Substitutions in a helical minibinder directed at an ArsR/SmtB family transcription factor

The binder covered a largely nonpolar surface, formed mainly by helices near the two ends of the target chain and edged with charged residues. The target was a metalloregulator of the ArsR/SmtB family from Nisaea, possibly a single domain of it. All structures and outcomes described here were predicted by computation, and none was measured.

Target sequence: MPALPIARMEEKAAEVADFLMAAANRNRLMVLCHLAEAGELTVNELAGLVRLSQPALSQHLARMAEEGLITARADGRRRFYALSQGPVSDLLAVLQKHFCPPDDTRAAAE

Starting binder sequence: SLIDDLLEFLKKYFSPEEVEFIEELFKKFEKENEEEGNGKSDIIDFARALEELIEFLKELGKNS

This is the structural model for those sequences.
Amino acid sequence: MPALPIARMEEKAAEVADFLMAAANRNRLMVLCHLAEAGELTVNELAGLVRLSQPALSQHLARMAEEGLITARADGRRRFYALSQGPVSDLLAVLQKHFCPPDDTRAAAE
Amino acid sequence: SLIDDLLEFLKKYFSPEEVEFIEELFKKFEKENEEEGNGKSDIIDFARALEELIEFLKELGKNS
């Protein structure tokens, strides 16, 4: 059984590490949570959900899109962001499971 | 746990031996962090373990 070439393993490890480093940010994790709940959101909508100015949020979104956490879709003059799909979605689901609070937890006065 | 779920994801790309190596590196970095681990620091420590594996593989490629 042939083993994977070392260069191919390096590429996969770097890809996952870069992804995780980009996600290791409180604001970015909050963005991921909101996108998981809503499906798609614009920059303006996300800015209202997180405590960031639109310029600061846009910088996070650009980096997250660059690293594959989110994708952008143009619909006319508006740009919608959503969680990436495909193979990376399993990794996003792991992050969501551990970092996204359930809605009832926020509403409950436990 | 987060780490167990991350290791399970890695099994798609890495052999069981490589996943064990990553787990050992993570535990090493986790012990070096004297503060109570939180989920964000665990993500960073896991990414560092992957970066260490990358360096190890680079050395193997140069020697072969």

The binder had 64 residues and three helices. Its first helix lay against target Lys12, Val16 and the stretch from Asp90 to Phe99, while its third ran along the target from Ile6 to Ala24. Each step was made in, and compared with, the parent sequence, meaning the best design up to that point.

The first step combined Lys40→Glu, Ile44→Lys, Ile54→Val and Gly61→Glu in the third helix. Lys40 had rested on target Ala24 and Ile54 on target Ala13 and Ala14, while Ile44 and Gly61 had made only glancing contact. This binder was predicted to bind more avidly than the parent sequence, and all four substitutions were kept. Glu40 met target Asn25 and Arg26, hydrogen-bonding to the arginine's backbone, and Lys44 lay on target Met21 and Ala24. Val54 added target Glu10, although Glu61 brought a like charge near that residue. An acid plausibly suited the neighborhood of Arg26 better than a lysine, but no single substitution could be credited.

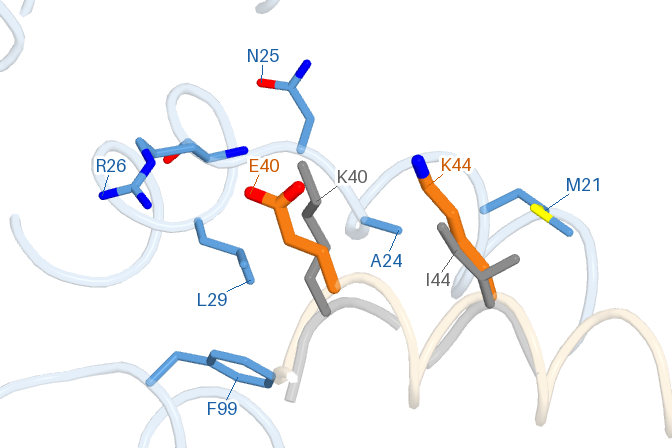
Lys40→Glu and Ile44→Lys near target Met21, Ala24, Asn25 and Arg26, with old side chains gray, new ones orange and target residues blue. The close-ups each come from a single predicted structure, whose polar contacts are dashed; some don't hold up in repeat predictions, and the text doesn't count them.

The next step introduced Ile43→Trp, Lys44→Tyr, Ala47→Trp and Leu60→Trp. Ile43 had sat among target Leu20, Ala24, Leu95 and Phe99, Lys44 and Ala47 had shared target Met21, and Leu60 had grazed target Ile6. The variant was judged likely to bind far less avidly than the parent sequence. It could not be placed reliably on the target, perhaps because the large rings did not fit beneath a closely seated helix.

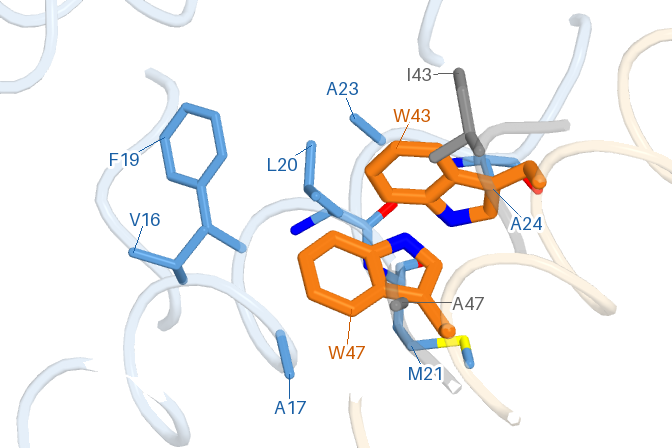
Ile43→Trp and Ala47→Trp, laid onto the earlier pose, near target Ala17, Leu20, Met21 and Ala24.

Asn38→Asp was then paired with Leu50→Met. Asn38, in a loop, had no lasting target contact, whereas Leu50 lay on target Val16 and Ala17. With these substitutions, predicted binding appeared enhanced, and both were carried forward. Asp38 stayed off the target, while Met50 extended to target Ala13. Binder Tyr13 also gained target Val88, Ile43 gained target Leu29, and binder Glu18 formed a salt bridge with target Lys12. The flexible methionine may have seated the helix better, although it was not tested alone.

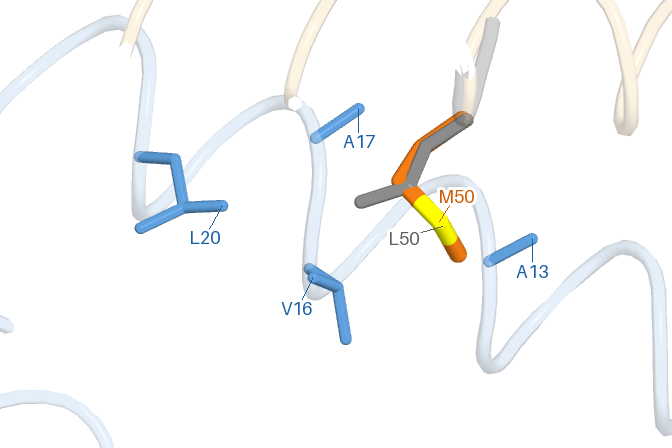
Leu50→Met against target Ala13, Val16, Ala17 and Leu20.

Glu17→Lys and Leu57→Thr followed. Glu17, in the second helix, had brushed target Leu4, and Leu57 had covered target Ile6, Met9 and Glu10. Swapping them in gave a weaker predicted binder, and neither was retained. Lys17 made no persistent contact, and Thr57 reached only target Met9. The short, polar threonine probably left this greasy patch underfilled, though the charge reversal could also have contributed.

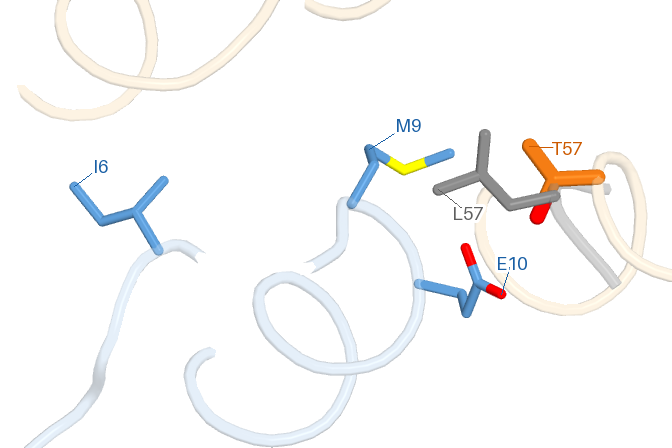
Leu57→Thr beside target Ile6, Met9 and Glu10.

Tyr13→Phe removed a single hydroxyl from the first helix. The tyrosine had lain against target Lys12, Val16, Pro87 and Val88, with a hydrogen bond to target Glu15 and a backbone one to target Lys12. The resulting binder was expected to bind less avidly than the parent sequence. Phe13 kept only its packing on target Lys12 and Val16, suggesting that the hydroxyl helped hold the ring between the two target segments.

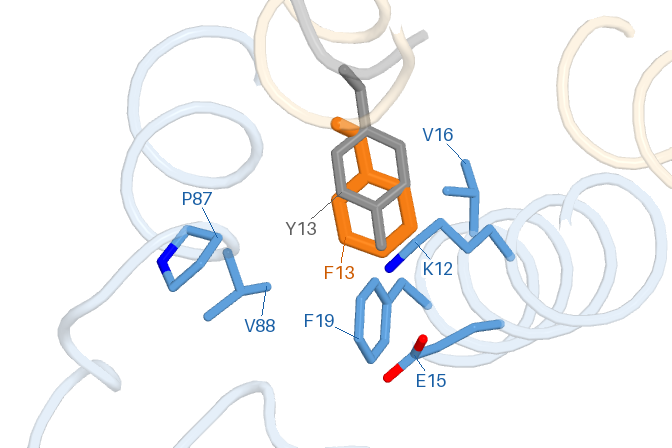
Tyr13→Phe among target Lys12, Glu15, Val16, Pro87 and Val88.

Ala47→Met lengthened a third-helix side chain that had faced target Leu20 and Met21. In the prediction, this variant was likely to bind far less avidly than the parent sequence. Met47 touched target Met21 but no longer Leu20. The position appeared to offer little room, consistent with the earlier variant carrying tryptophan there.

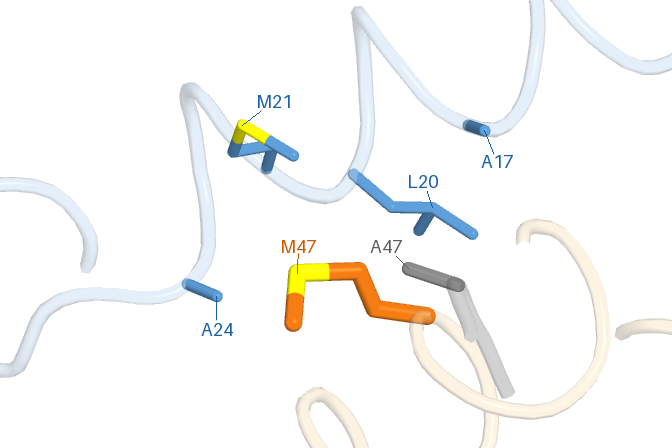
Ala47→Met facing target Ala17, Leu20, Met21 and Ala24.

Glu51→Lys reversed the charge of a residue that had only skimmed target Ala17 and Met21. Modelled binding appeared essentially unaffected, and the parent sequence stood. Lys51 settled on target Ala17 but formed no salt bridge with the nearby target Asp18. Binder Tyr13 lost its hydrogen bonds without a net penalty, a caution against reading too much into those bonds alone.

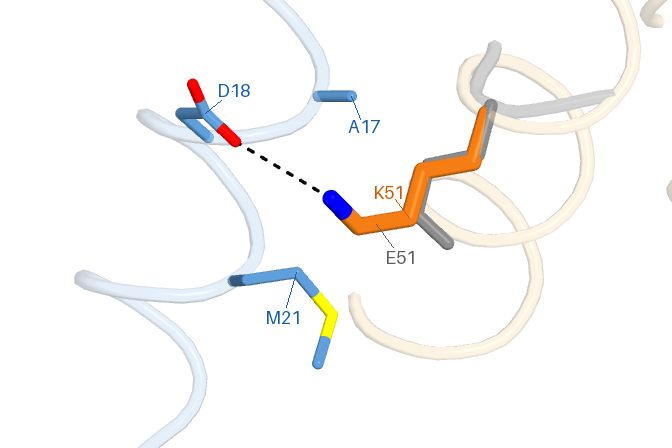
Glu51→Lys near target Ala17, Asp18 and Met21.

Phe14→Val altered the loop after the first helix, where the ring had rested on target Lys12 and Ala13. The exchange left a much weaker predicted binder. Val14 had no stable contact with the target, and the neighboring binder Tyr13 came away from target Glu15 and Val16. A short, branched side chain probably could not span the distance that the ring had covered.

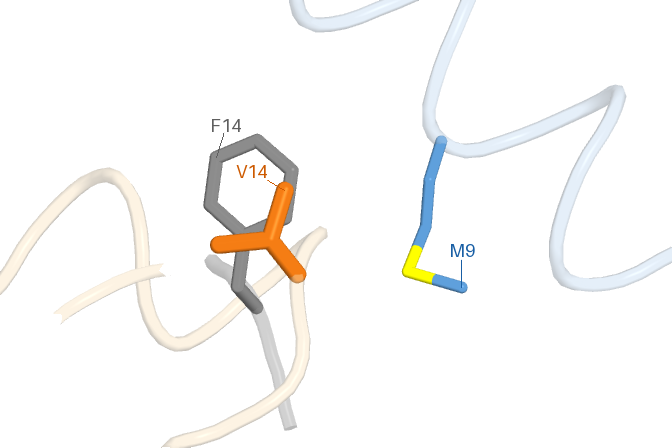
Phe14→Val near target Met9, with the old binder laid onto the new pose.

Leu2→Ser changed the start of the first helix, where leucine had lain against target His98 and Phe99. This binder was expected to bind far less avidly than the parent sequence. Ser2 still touched target His98 but had lost Phe99. Nonpolar bulk against these rings seemed to secure this end of the helix, and a small polar group was a poor replacement.

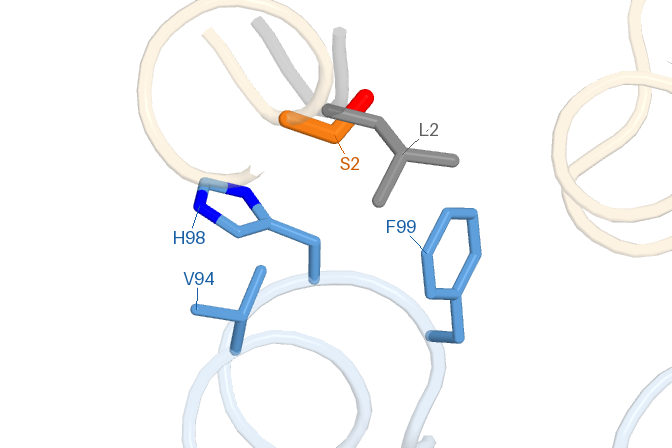
Leu2→Ser beside target Val94, His98 and Phe99.

Glu18→Asp shortened a second-helix residue that had contacted target Pro5 and Met9 and formed the salt bridge with target Lys12. The variant was predicted to bind about as well as the parent sequence and was not adopted. Binder Asp18 only grazed target Met9 and made no salt bridge, while Phe14 picked up that methionine. The direct ion pair thus seemed dispensable, at least while the negative charge remained.

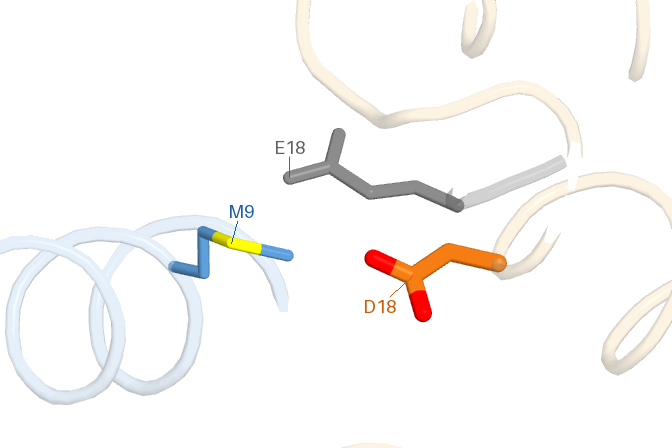
Glu18→Asp near target Met9, with the old binder laid onto the new pose.

Phe46→Gln replaced a third-helix ring that had leaned on target Leu20. In its presence, predicted binding appeared greatly diminished. No dependable arrangement of the complex emerged. A polar amide would suit a leucine surface poorly, and the ring may also have supported the binder's own core, which could explain so large an effect from so limited a contact.

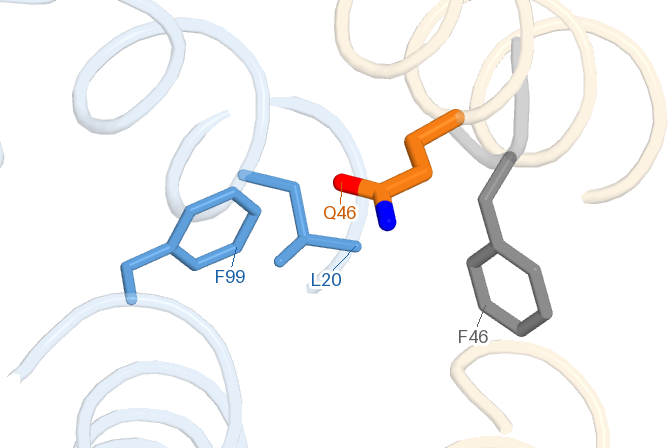
Phe46→Gln, laid onto the earlier pose, near target Leu20 and Phe99.

The next step combined Tyr13→Phe, Glu18→Tyr, Ile43→Val and Leu57→Arg. Binder Tyr13 and Glu18 had flanked target Lys12, Ile43 had filled the space among target Leu20, Ala24, Leu29, Leu95 and Phe99, and Leu57 had covered target Ile6, Met9 and Glu10. Together the swaps produced a weaker predicted binder. Phe13 and Tyr18 lacked their predecessors' polar bonds, Val43 lost target Leu29 and Leu95, and Arg57 gave up target Met9 while forming a salt bridge with Glu10. Since Tyr13→Phe had been unfavorable alone, the effects of the others remained uncertain.

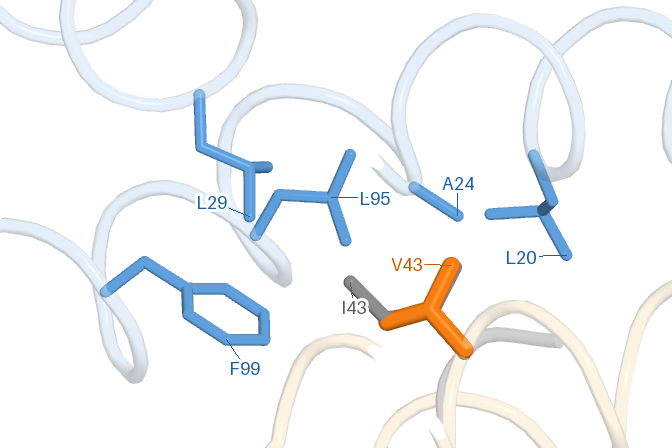
Ile43→Val among target Leu20, Ala24, Leu29, Leu95 and Phe99.

Ser1→Thr and Gly39→Ile changed residues that had lightly touched target His98 and Phe99, respectively. This binder was expected to bind about as avidly as the parent sequence, which was retained. Thr1 remained marginal, and Ile39 lay on target His98 and Phe99, but binder Leu2 and Ile43 both lost Phe99. The new contact apparently displaced existing ones instead of adding to them.

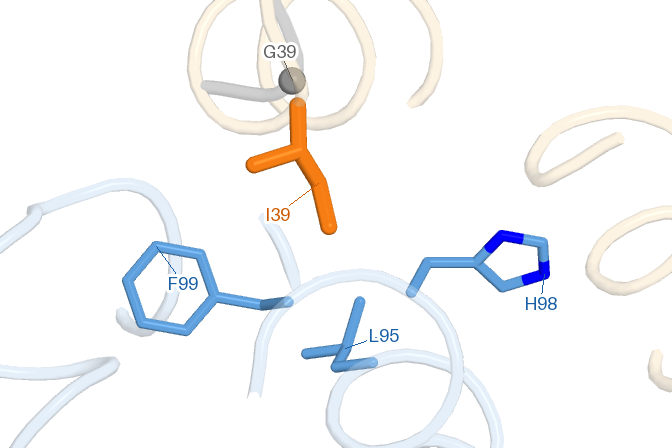
Gly39→Ile next to target Leu95, His98 and Phe99.

Phe14→Gly, Phe46→Thr, Leu57→Trp and Lys58→Tyr were made together. The phenylalanines had rested on target Lys12 and Ala13 and on target Leu20, respectively, while Leu57 and Lys58 had shared target Glu10. The variant was judged likely to bind far less avidly than the parent sequence. Its position on the target was unresolved. Removing both phenylalanines, each sensitive on its own, could have sufficed, so little was learned about the new rings.

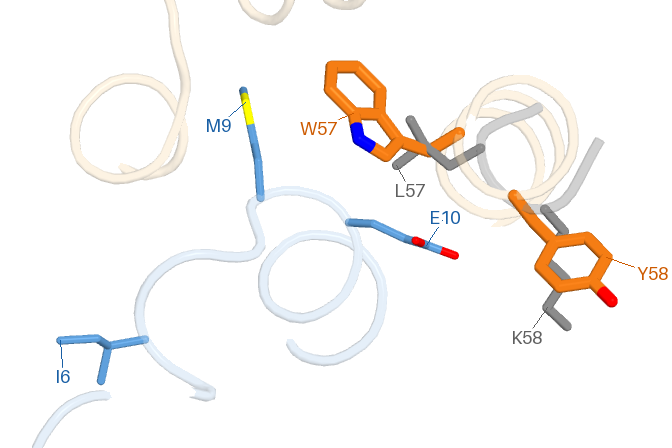
Leu57→Trp and Lys58→Tyr near target Ile6, Met9 and Glu10.

Glu18→Ala removed the acidic side chain that had met target Pro5, Met9 and Lys12. With alanine there, computed binding appeared sharply diminished, and no trustworthy pose was obtained. Because aspartate had been tolerated and the tyrosine-bearing variant had fared worse, a negative charge near target Lys12 seemed to matter more than a particular salt bridge.

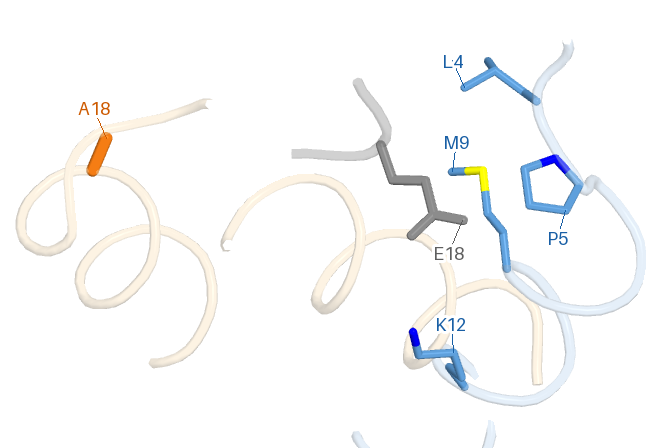
Glu18→Ala, laid onto the earlier pose, near target Leu4, Pro5, Met9 and Lys12.

Phe14→Leu put an aliphatic side chain in place of the loop ring that had covered target Lys12 and Ala13. The swap yielded a weaker predicted binder. Leu14 touched target Met9 instead of the original partners. The penalty was smaller than with valine, suggesting that nonpolar reach helped and that the broad aromatic ring served best.

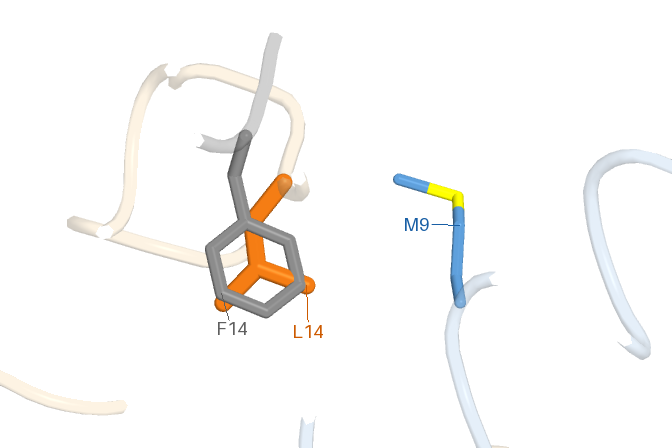
Phe14→Leu near target Met9, with the old binder laid onto the new pose.

Another step joined Leu2→Lys, Phe9→His, Glu17→Leu and Phe46→Leu. Leu2 had contacted target His98 and Phe99, Phe9 target Val88, Asp90 and Leu91, and Phe46 target Leu20, while Glu17 had brushed target Leu4. This binder was expected to bind far less avidly than the parent sequence. It found no well-defined placement. Making both first-helix contacts more polar was a plausible cause, but the substitutions could not be separated.

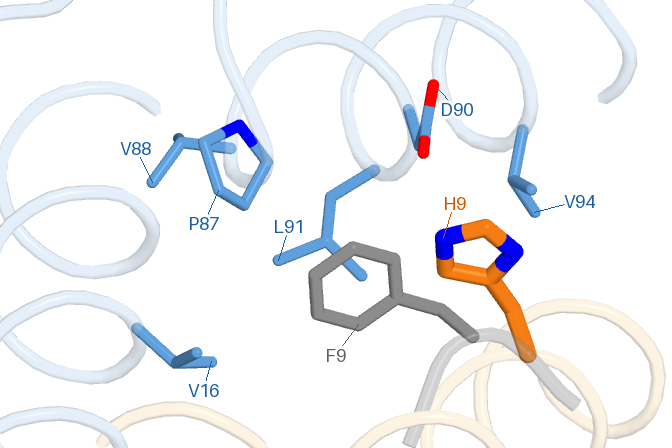
Phe9→His among target Val16, Val88, Asp90, Leu91 and Val94.

Glu30→Leu changed a second-helix residue that had no sustained contact with the target. The variant was predicted to bind more avidly than the parent sequence, and the substitution was kept. Leu30 also stayed clear of the target, while binder Phe14 gained target Met9 and Leu53 lost target Ala13. These small shifts did not explain the result, and better packing within the binder was only a possibility.

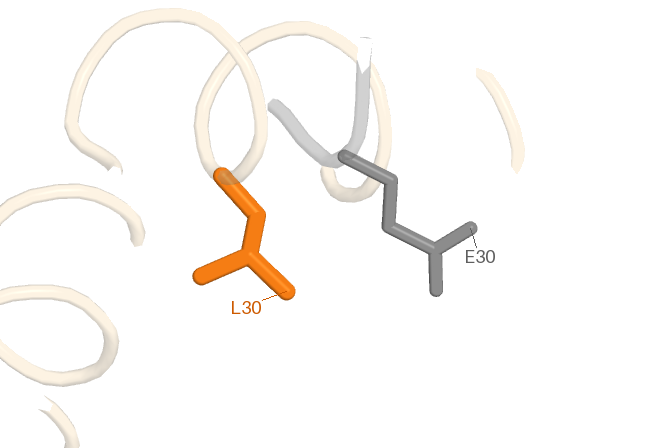
Glu30→Leu, with the old binder laid onto the new pose and no target residue close enough to be drawn.

This variant was the best design overall, carrying Glu30→Leu, Asn38→Asp, Lys40→Glu, Ile44→Lys, Leu50→Met, Ile54→Val and Gly61→Glu. It was predicted to bind far better than the starting binder, with a confidently modelled interface.

Final binder sequence: SLIDDLLEFLKKYFSPEEVEFIEELFKKFLKENEEEGDGESDIKDFARAMEELVEFLKELEKNS

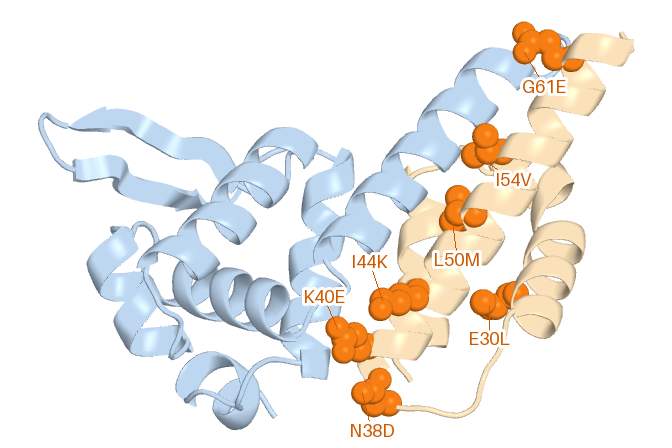
The final complex, with the target pale blue, the binder pale orange and side chains that differ from the start as orange spheres.

Overall, the predictions favored a closely fitted nonpolar interface with a few polar groups at its rim. In and just after the binder's first helix, they favored Leu2 against target His98 and Phe99, tyrosine at position 13 between target Glu15 and Val88, and phenylalanine at position 14 over target Lys12 and Ala13. Binder position 18 called for an acid, glutamate or aspartate, near target Lys12. In the third helix, Phe46 and a small Ala47 were preferred against target Leu20.

Support was less direct for binder Phe9 on target Leu91, Ile43 among target Leu20, Leu95 and Phe99, Met50 over target Val16, Leu57 on target Ile6 and Met9, and Glu40 near target Arg26, since these were varied only in combination. Binder Leu30 helped from outside the interface. The predictions argued against added bulk at binder position 47, smaller or polar replacements for the nonpolar anchors, and loss of the acid at position 18. New contacts at binder positions 39 and 51 brought no predicted gain.